The target is a DUF1697 domain-containing protein from Lactobacillales. Its site for the binder, a 121-residue nanobody (VHH), spans several strands and the loops and helices around them, and mixes charged, polar and hydrophobic side chains.

Target sequence: MEPYVIYLRGINVGGKNKIKMIALRAALTAAGFEQVRTYIQSGNIALLSSLPKEKVRTKIEQLLAQKFVLDSELIQVLVLNASLYQAIIAEKPDTFGVKFKDRDYRYEILFPIAVTPDELLEELVVREGVDRVWKGTHALYFRRPGPAHPDYSKTALARIVKKPIYQSITVRNYRTAMKMSEILQALSSRCCKNVKP

Starting binder sequence: EVQLLESGGGLVQPGGSLRLSCAASGFTFGDFEMSWVRQAPGKGPEWVSGIRVEDDDTYYADSVKGRFTISRDNSKNTLYLQMNSLRAEDTAVYYCARTNSNDFLFIIDYRGQGTLVTVSS

Folding the sequences together gives this model.
């Protein structure tokens, strides 16, 4: 049994692709996934499975199409095994997520699905003094101003939403990314307990 | 169905105060960042204030800092904006807005019909 984090892209957004988390957890459990946990309504899932990552992904994609009435044909599913997810969290910059008294900074992790971090970085036109990006081995770490800033809709991250590469990533804020790390750690502890001589 | 219904607008003299309310239904209110956005006649929308999930941290546009206070009561599913020391330039339709930033930057996914605030002598 291996622990996974799964990020769903495009559920419960703008009144579209509505999925109740109780129903999602029940459907995943009925499909044979174990220790299914969700965090908030944006498709943040942690679970145990003996299936390899690619089969976990396709099984969840099929489940979503079969068990829920959706407004779009495709909800993208990103599956991250525990070692990769925790490596992404551990590699975050020292100042990532730091709260400033006079600044409403927002921090996100950009998780590539079908692109490299270098390819994603090439698409970001970061404005010095406005937004900031750090490249990691497996993801990008982004800081942007909040909505009080006059250029909040013009940040590099806001601009890539309109570009094709946006379909090859998923984005989660700092709070969600850290919470999923905590949940995943709890599952990993249960997965690896009691090795007998 | 998500519903946001603003109230408390009206005519007030400069230097006066108003308290806006927004009744929310159709979603788990405390799970979402909530904001006030205003639109003055002939101008585009201006973000005014927001309140974050969990910490209930508040933040404000520079134009209203020290004068406006955002708050919410999750037991009543109600968002508030206390507006003090009102100025003529605060005249606008005020909208209650729900935001979700997990997949999208700066996305207001629902807003109400608005309540008019007029600051005039």
């Amino acid at each position: 049994m291996e622990p996974y984090v799964i990020y769903l892209r495009g559920i419960n957004v703008g009144g579209k692709n509505k999925i109740k988390m109780i129903a999602l957890r029940a459907a995943l459990t009925a499909a044979g996934f174990e220790q299914v946990r969700t965090y908030i309504q944006s498709g943040n899932i942690a679970l145990l499975s003996s299936l390899p990552k690619e089969k976990v992904r396709t099984k969840i994609e099929q489940l979503l199409a079969q068990k829920f009435v959706l407004d779009s044909e495709l909800i993208q599913v990103l599956v991250l095994n525990a070692s990769l997810y925790q490596a992404i969290i551990a590699e975050k910059p020292d100042t990532f997520g730091v709260k400033f008294k006079d600044r409403d900074y927002r921090y996100e992790i950009l998780f590539p699905i079908a692109v490299t971090p270098d390819e994603l970085l090439e698409e970001l036109v970061v404005r010095e003094g406005v937004d900031r990006v750090w490249k990691g081995t497996h993801a990008l770490y982004f800081r942007r101003p909040g909505p009080a800033h006059p250029d909040y809709s013009k940040t590099a991250l806001a601009r890539i939403v309109k570009k094709p590469i946006y379909q090859s990533i998923t984005v989660r804020n700092y709070r969600t990314a850290m919470k999923m790390s905590e949940i995943l750690q709890a599952l990993s502890s249960r997965c690896c307990k009691n090795v007998k001589p | 169905e998500v519903q946001l219904l603003e109230s408390g607008g009206g005519l007030v003299q400069p230097g006066g105060s108003l308290r806006l309310s927004c009744a929310a239904s159709g979603f788990t209110f405390g799970d979402f960042e909530m904001s006030w956005v205003r639109q003055a006649p002939g101008k585009g929308p201006e973000w005014v204030s927001g309140i974050r999930v969990e910490d209930d941290d508040t933040y404000y546009a520079d134009s209203v800092k020290g004068r406006f206070t955002i708050s919410r009561d999750n037991s009543k599913n109600t968002l508030y904006l206390q507006m003090n020391s009102l100025r003529a330039e605060d005249t606008a339709v005020y909208y209650c807005a729900r935001t979700n930033s997990n997949d999208f930057l700066f996305i207001i996914d629902y807003r109400g019909q608005g309540t008019l605030v007029t600051v005039s002598s």

Numbering is sequential along each chain and follows no antibody scheme. Every structure described, and every gain, loss or tie, is a computational estimate rather than a measurement. Each variant is made from the parent, the best design so far, and compared with it.

In the starting model, binder E33, R52, E54 and D57 form salt bridges with target R106, D104, R175 and K99, respectively. CDR3 reaches target S42, Y152, L157, Y166 and R172, while the binder's framework W47 rests on target P147 and A148.

V53P/F104R alters binder V53 in CDR2, which grazes target R175, and F104 in CDR3, which lies against target Y166. Our model estimates that the pair boosts binding, and it becomes the parent. P53 packs against target R175, and R104 meets target V13, despite nearing the positive charge of target R9. Binder D31 also gains a salt bridge to target R175. Closer engagement of that arginine may help, though neither mutation is tested alone.

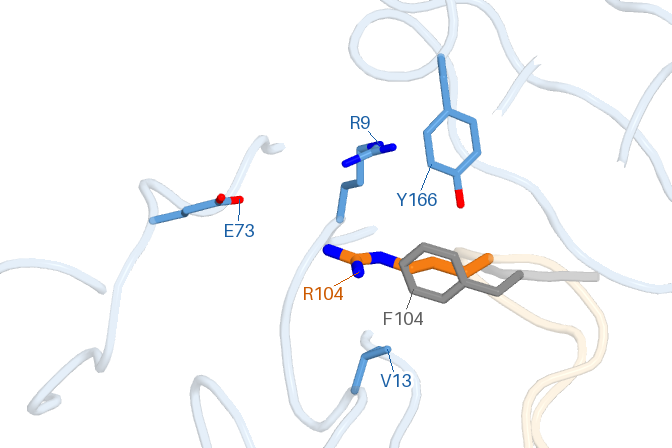
F104R with target R9, V13, E73 and Y166, showing the old side chain in gray, the new in orange and the target residues in blue. Dashes in these pictures mark polar contacts in a single prediction; the text goes by what most predictions agree on, which may be fewer bonds.

T99I/N100D changes two CDR3 neighbours: T99 has no persistent target contact, and N100 hydrogen-bonds to target S42. The variant is predicted to bind better and is kept as the parent. I99 only brushes target R106, as D100 does target I40, S42 and N173, but binder N102 gains hydrogen bonds to target S42 and N173. The benefit may therefore be indirect, arising from how the loop sits.

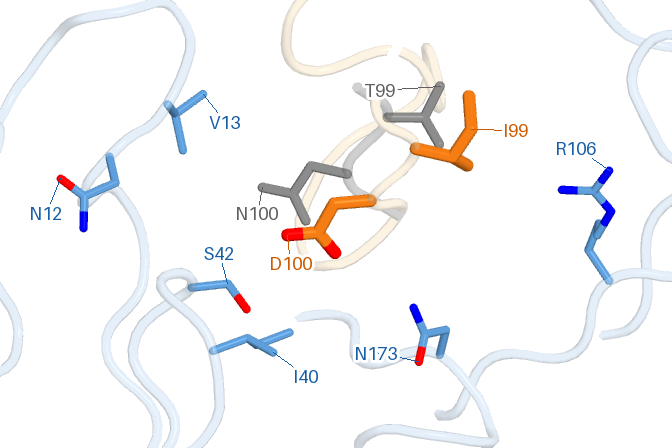
T99I/N100D with target N12, V13, I40, S42, R106 and N173.

E33Q/D100P replaces E33 in CDR1, the salt-bridge partner of target R106, and binder D100, in light contact with target I40, S42 and N173. The change sharply decreases predicted affinity, so the parent stays. The model cannot place this binder reliably, leaving its contacts unknown. A lost charge pair and a proline constraining the CDR3 backbone are both plausible causes.

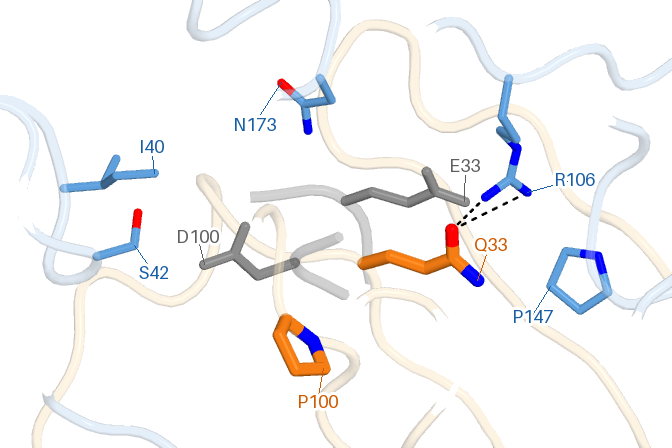
E33Q/D100P with target I40, S42, R106, P147 and N173.

R104V/I107Y acts on CDR3, where R104 touches target V13 and hydrogen-bonds to the N12 backbone, and I107 sits against target P147 and Y152. Given these mutations, the binder will likely bind far worse, and they are dropped. V104 finds hydrophobic partners in target L157, V161 and V171, but Y107 holds no lasting contact, and binder D103 loses target T170. The new packing apparently fails to offset losses along the loop.

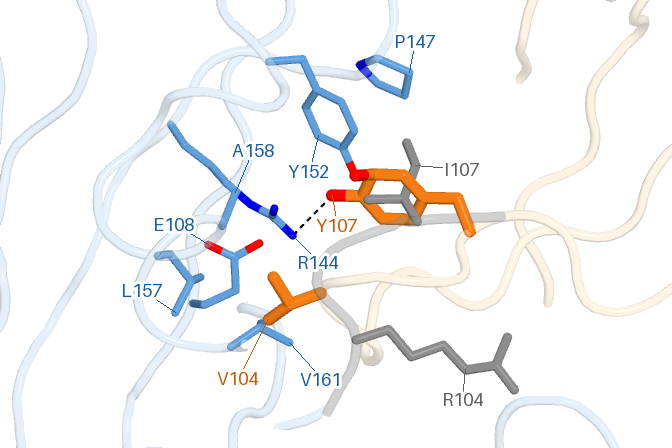
R104V/I107Y with target P147, Y152, L157, A158 and V161.

N102F replaces a CDR3 asparagine that hydrogen-bonds to target S42, N173 and T176 and lies against R172. Our model estimates that it greatly diminishes binding, and the parent is retained. F102 packs against target I40 and S42 but has no polar group to take over the bonds, and binder S101 and D103 lose hydrogen bonds too. This suggests that hydrophobic bulk is a poor substitute for the amide here.

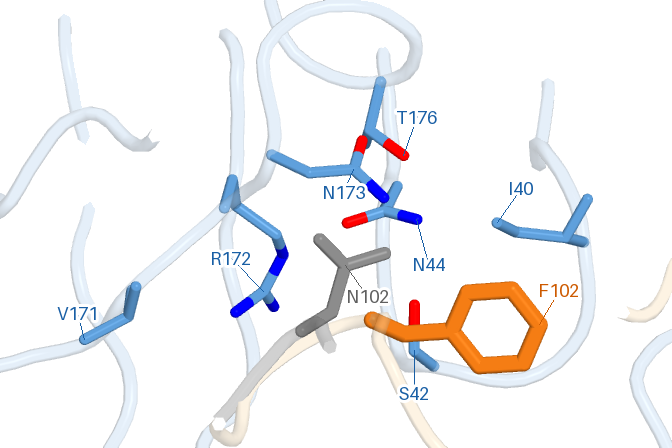
N102F with target I40, S42, R172, N173 and T176.

N102F/R104Y removes the same amide from target S42, N173 and T176, along with the binder arginine that contacts target N12 and V13. The variant is predicted to bind far worse and is dropped. The binder shifts, with F102 against target V13, S42 and R172. Y104 meets target E108, L157 and V171 and hydrogen-bonds to Y166, which seemingly cannot make up for the missing asparagine.

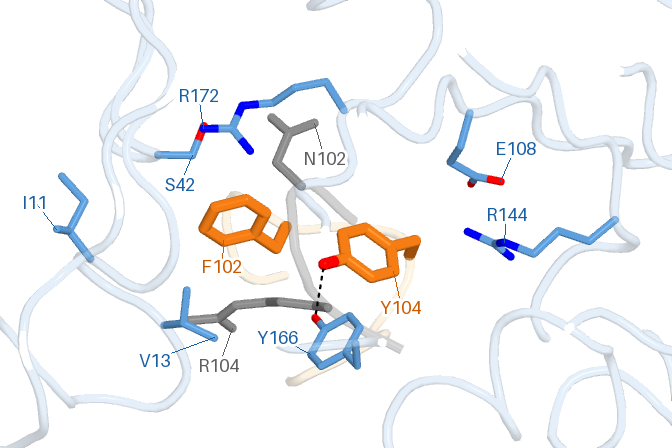
N102F/R104Y with target V13, S42, E108, Y166 and R172.

S101Y enlarges a CDR3 serine that hydrogen-bonds to target N173. The change leaves predicted affinity essentially unaltered and is not carried forward. Y101 lies against target R106, E108 and N173. There appears to be room for a ring here, with its packing roughly balancing the lost hydrogen bond.

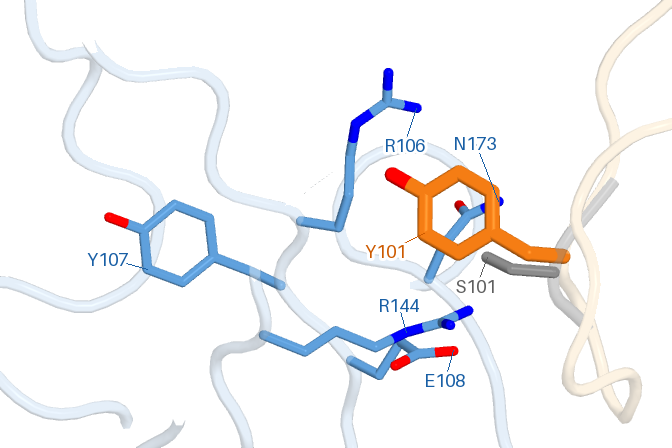
S101Y with target R106, Y107, E108, R144 and N173.

N102S shortens the binder side chain that links target S42, N173 and T176, while keeping it polar. With this mutation the binder will likely bind far worse, so the parent stands. S102 bonds only to target S42, and binder D103 loses its hydrogen bond to the target V171 backbone. Polarity alone seems insufficient, since a hydroxyl lacks the reach of an amide and its separate donor and acceptor groups.

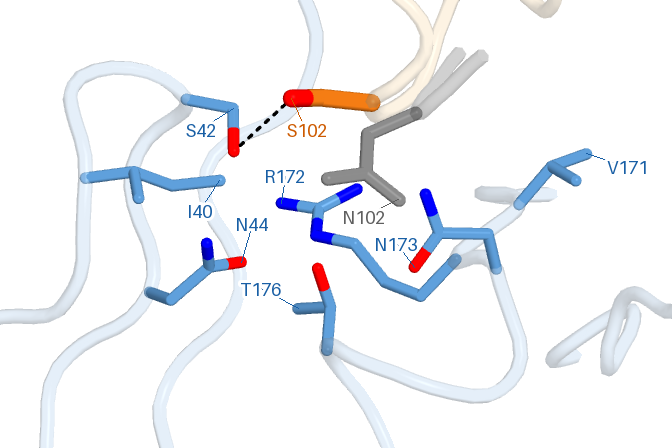
N102S with target S42, V171, R172, N173 and T176.

E33S/S101D changes the binder residues that pair with target R106 and hydrogen-bond to target N173, respectively. Our model estimates that it diminishes binding, and it is set aside. S33 has no stable partner. D101 keeps the bond to target N173 and adds a salt bridge to target R144, but sits near the negative charge of target E108. That repulsion, the lost R106 bridge, or both may be responsible.

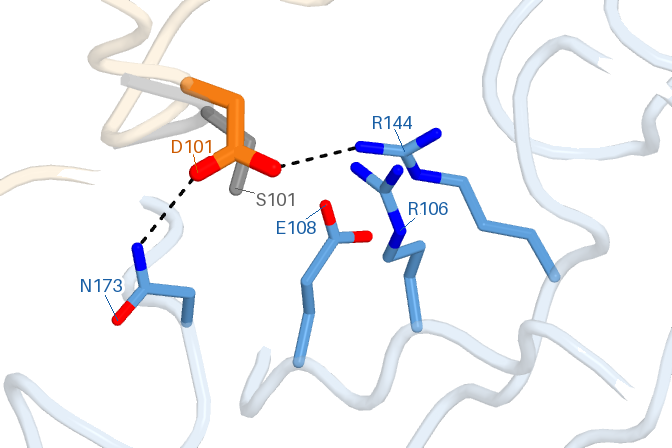
S101D with target R106, E108, R144 and N173.

F32Y adds a hydroxyl to a CDR1 ring that rests on target I40. The variant is predicted to bind better and becomes the parent. Y32 preserves the packing and hydrogen-bonds to the target Q41 backbone. Adding a polar anchor while retaining the ring probably explains the gain, even though binder R52 loses its bond to the target Y105 backbone.

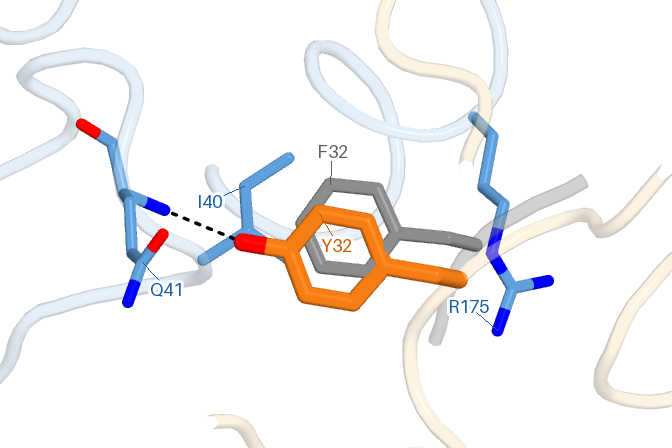
F32Y with target I40, Q41 and R175.

N102M puts a flexible, nonpolar chain in place of the binder amide bonded to target S42, N173 and T176. The change greatly decreases computed affinity and is discarded. M102 fits against target I40, S42, R172 and T176, much where the asparagine sits, but makes none of its hydrogen bonds. Filling the space is apparently not enough.

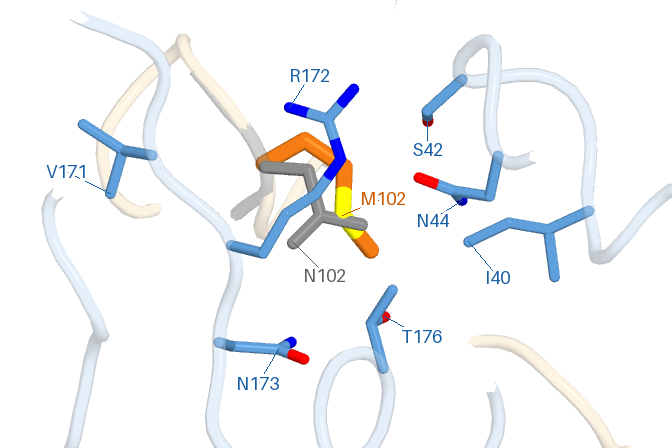
N102M with target I40, S42, R172, N173 and T176.

N102Y/F106L replaces binder N102, with its bonds to target S42, N173 and T176, and binder F106, which only skims target Y152. Given both, the binder will likely bind far worse, and neither is kept. Y102 instead hydrogen-bonds to the target I11 backbone, while L106 packs against target R106 and P147 and bonds through its backbone to Y152. The single mutations at position 102 suggest that losing the asparagine could suffice for this decline; the effect of L106 is unresolved.

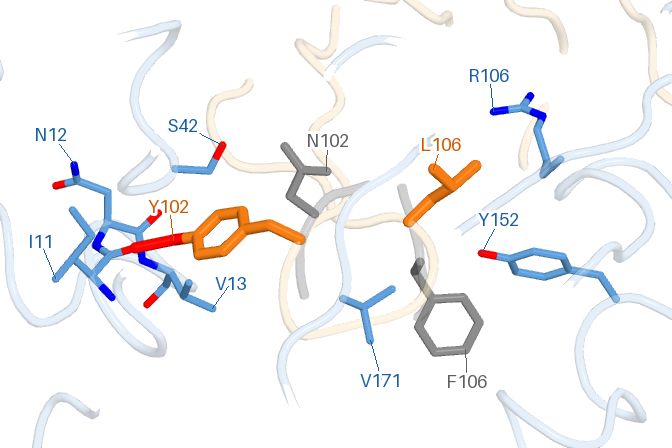
N102Y/F106L with target I11, V13, S42, R106 and Y152.

E54D/N102D shortens the CDR2 acid paired with target R175 and puts a charge on the binder side chain bonded to target S42, N173 and T176. Our model estimates that binding is greatly diminished, and the parent remains. Binder D54 keeps the salt bridge and binder D102 keeps the asparagine's partners, so these contacts do not explain the result. One possibility is the cost of stripping water from a carboxylate at a site suited to a neutral amide.

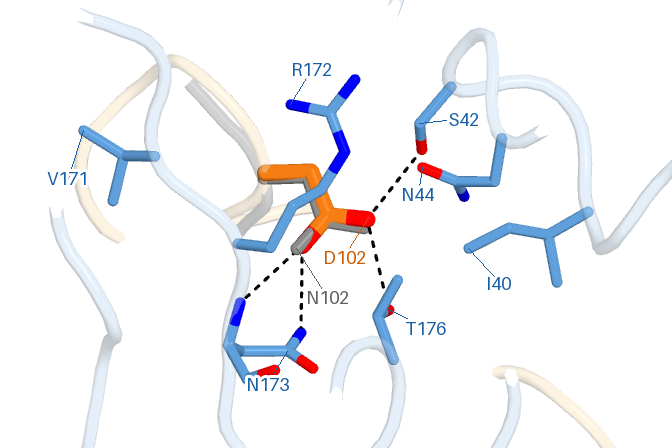
N102D with target S42, N44, R172, N173 and T176.

R52I/N102D combines that same change beside target S42, N173 and T176 with removal of a CDR2 arginine, which pairs with target D104 and lies near target R106. The variant is predicted to bind far worse and is dropped. I52 makes only glancing contact with target R106, binder E54 loses its bridge to target R175, and binder D102 holds target N173 only by the backbone. Both aspartate variants fare poorly, which casts suspicion on N102D without isolating it.

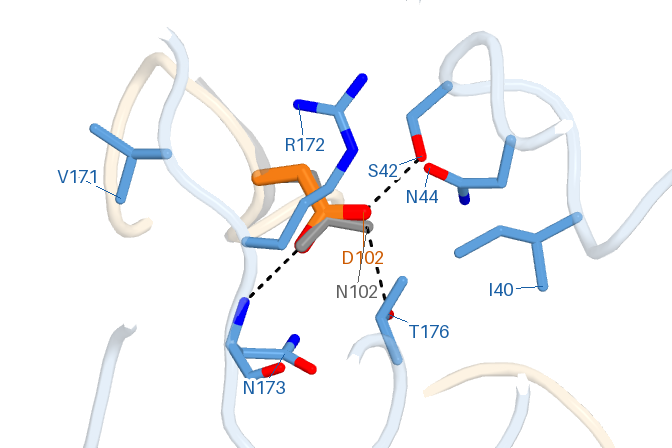
N102D with target I40, S42, R172, N173 and T176.

D100Y places a large ring at a CDR3 position that, in this parent, hydrogen-bonds to target S42. The change decreases predicted affinity and is not adopted. Y100 contacts target N12, V13, Q41 and S42 and bonds to the I11 backbone, but binder R98, S101 and R104 lose their hydrogen bonds to target Q41, N173 and N12. The ring seems to win its contacts at its neighbours' expense.

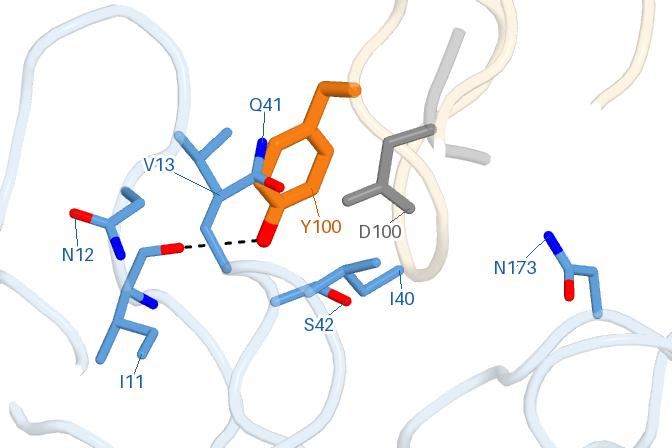
D100Y with target I11, N12, V13, Q41, S42 and N173.

Y59F/N102Y takes the hydroxyl from a CDR2 ring lying on target D104 and replaces the binder amide held by target S42, N173 and T176. With this pair the binder will likely bind far worse, so the parent is unchanged. F59 keeps its packing, while Y102 bonds to the backbone of target L8 and G10. The binder shifts, and its Y32 and E54 lose their polar links to target Q41 and R175. Position 102 is again the likelier cause.

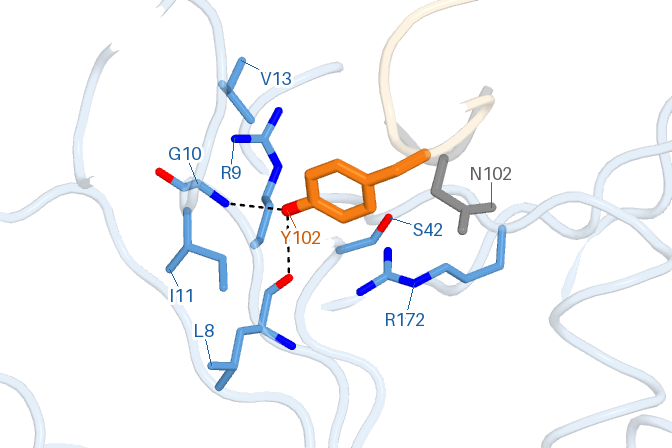
N102Y with target L8, G10, V13, S42 and R172.

R52D/S101E introduces acids at binder R52, the partner of target D104, and binder S101, which bonds to target N173. Our model estimates that the pair diminishes binding, and it is not kept. D52 forms salt bridges with target K99 and R175, and E101 with target R106 and R144. However, binder E54 loses its bridge to target R175, and binder N102 a hydrogen bond to target N173. The new charge pairs may displace interactions worth more than they supply.

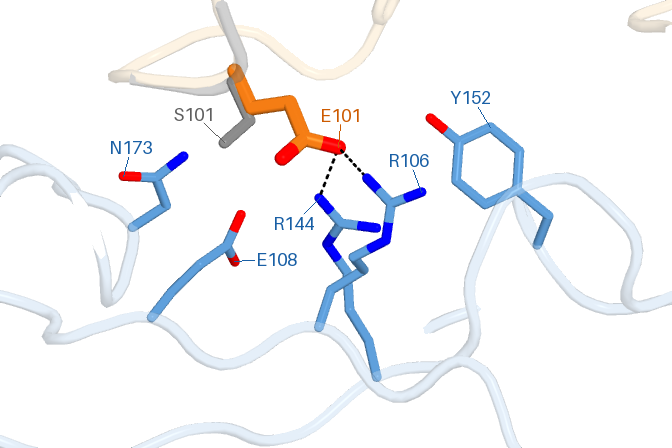
S101E with target R106, E108, R144, Y152 and N173.

The best design of the series carries F32Y/V53P/T99I/N100D/F104R. It is predicted to bind far better than the start, and its interface is modelled with confidence.

Final binder sequence: EVQLLESGGGLVQPGGSLRLSCAASGFTFGDYEMSWVRQAPGKGPEWVSGIRPEDDDTYYADSVKGRFTISRDNSKNTLYLQMNSLRAEDTAVYYCARIDSNDRLFIIDYRGQGTLVTVSS

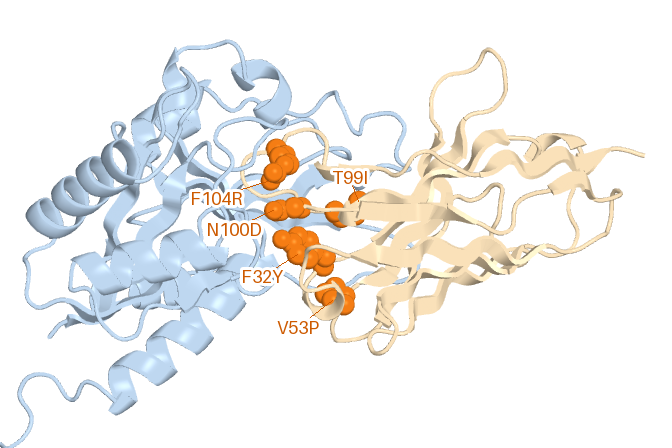
The whole final complex, with the target in pale blue, the binder in pale orange and the side chains that differ from the start as orange spheres.

Against this target, the predictions favor a hydrogen-bonded CDR3 centred on binder N102, whose neutral amide joins target S42, N173 and T176. Every variant that replaces it, whether with an aromatic ring, methionine, serine or aspartate, fares far worse, although only phenylalanine, methionine and serine are tried alone. Around it, binder D100 bonds to target S42, binder D103 engages target T170, V171 and R172, and position 101 accepts serine or tyrosine. Binder R104 bonds to the target N12 backbone, while the aliphatic L105 and I107 cover target A158, V161 and P147.

Outside CDR3, the favored binder has tyrosine at 32 against target I40 and Q41, proline at 53 against target R175, and aromatic packing from its W47 and Y59. Its E33, R52, E54 and D57 complement the charges of target R106, D104, R175 and K99. The predictions argue against tyrosine at binder position 100 and, from paired mutations only, against acids at 101 or giving up E33, R52 or I107. More broadly, they disfavor new packing or salt bridges that come at the cost of the CDR3 hydrogen-bond network.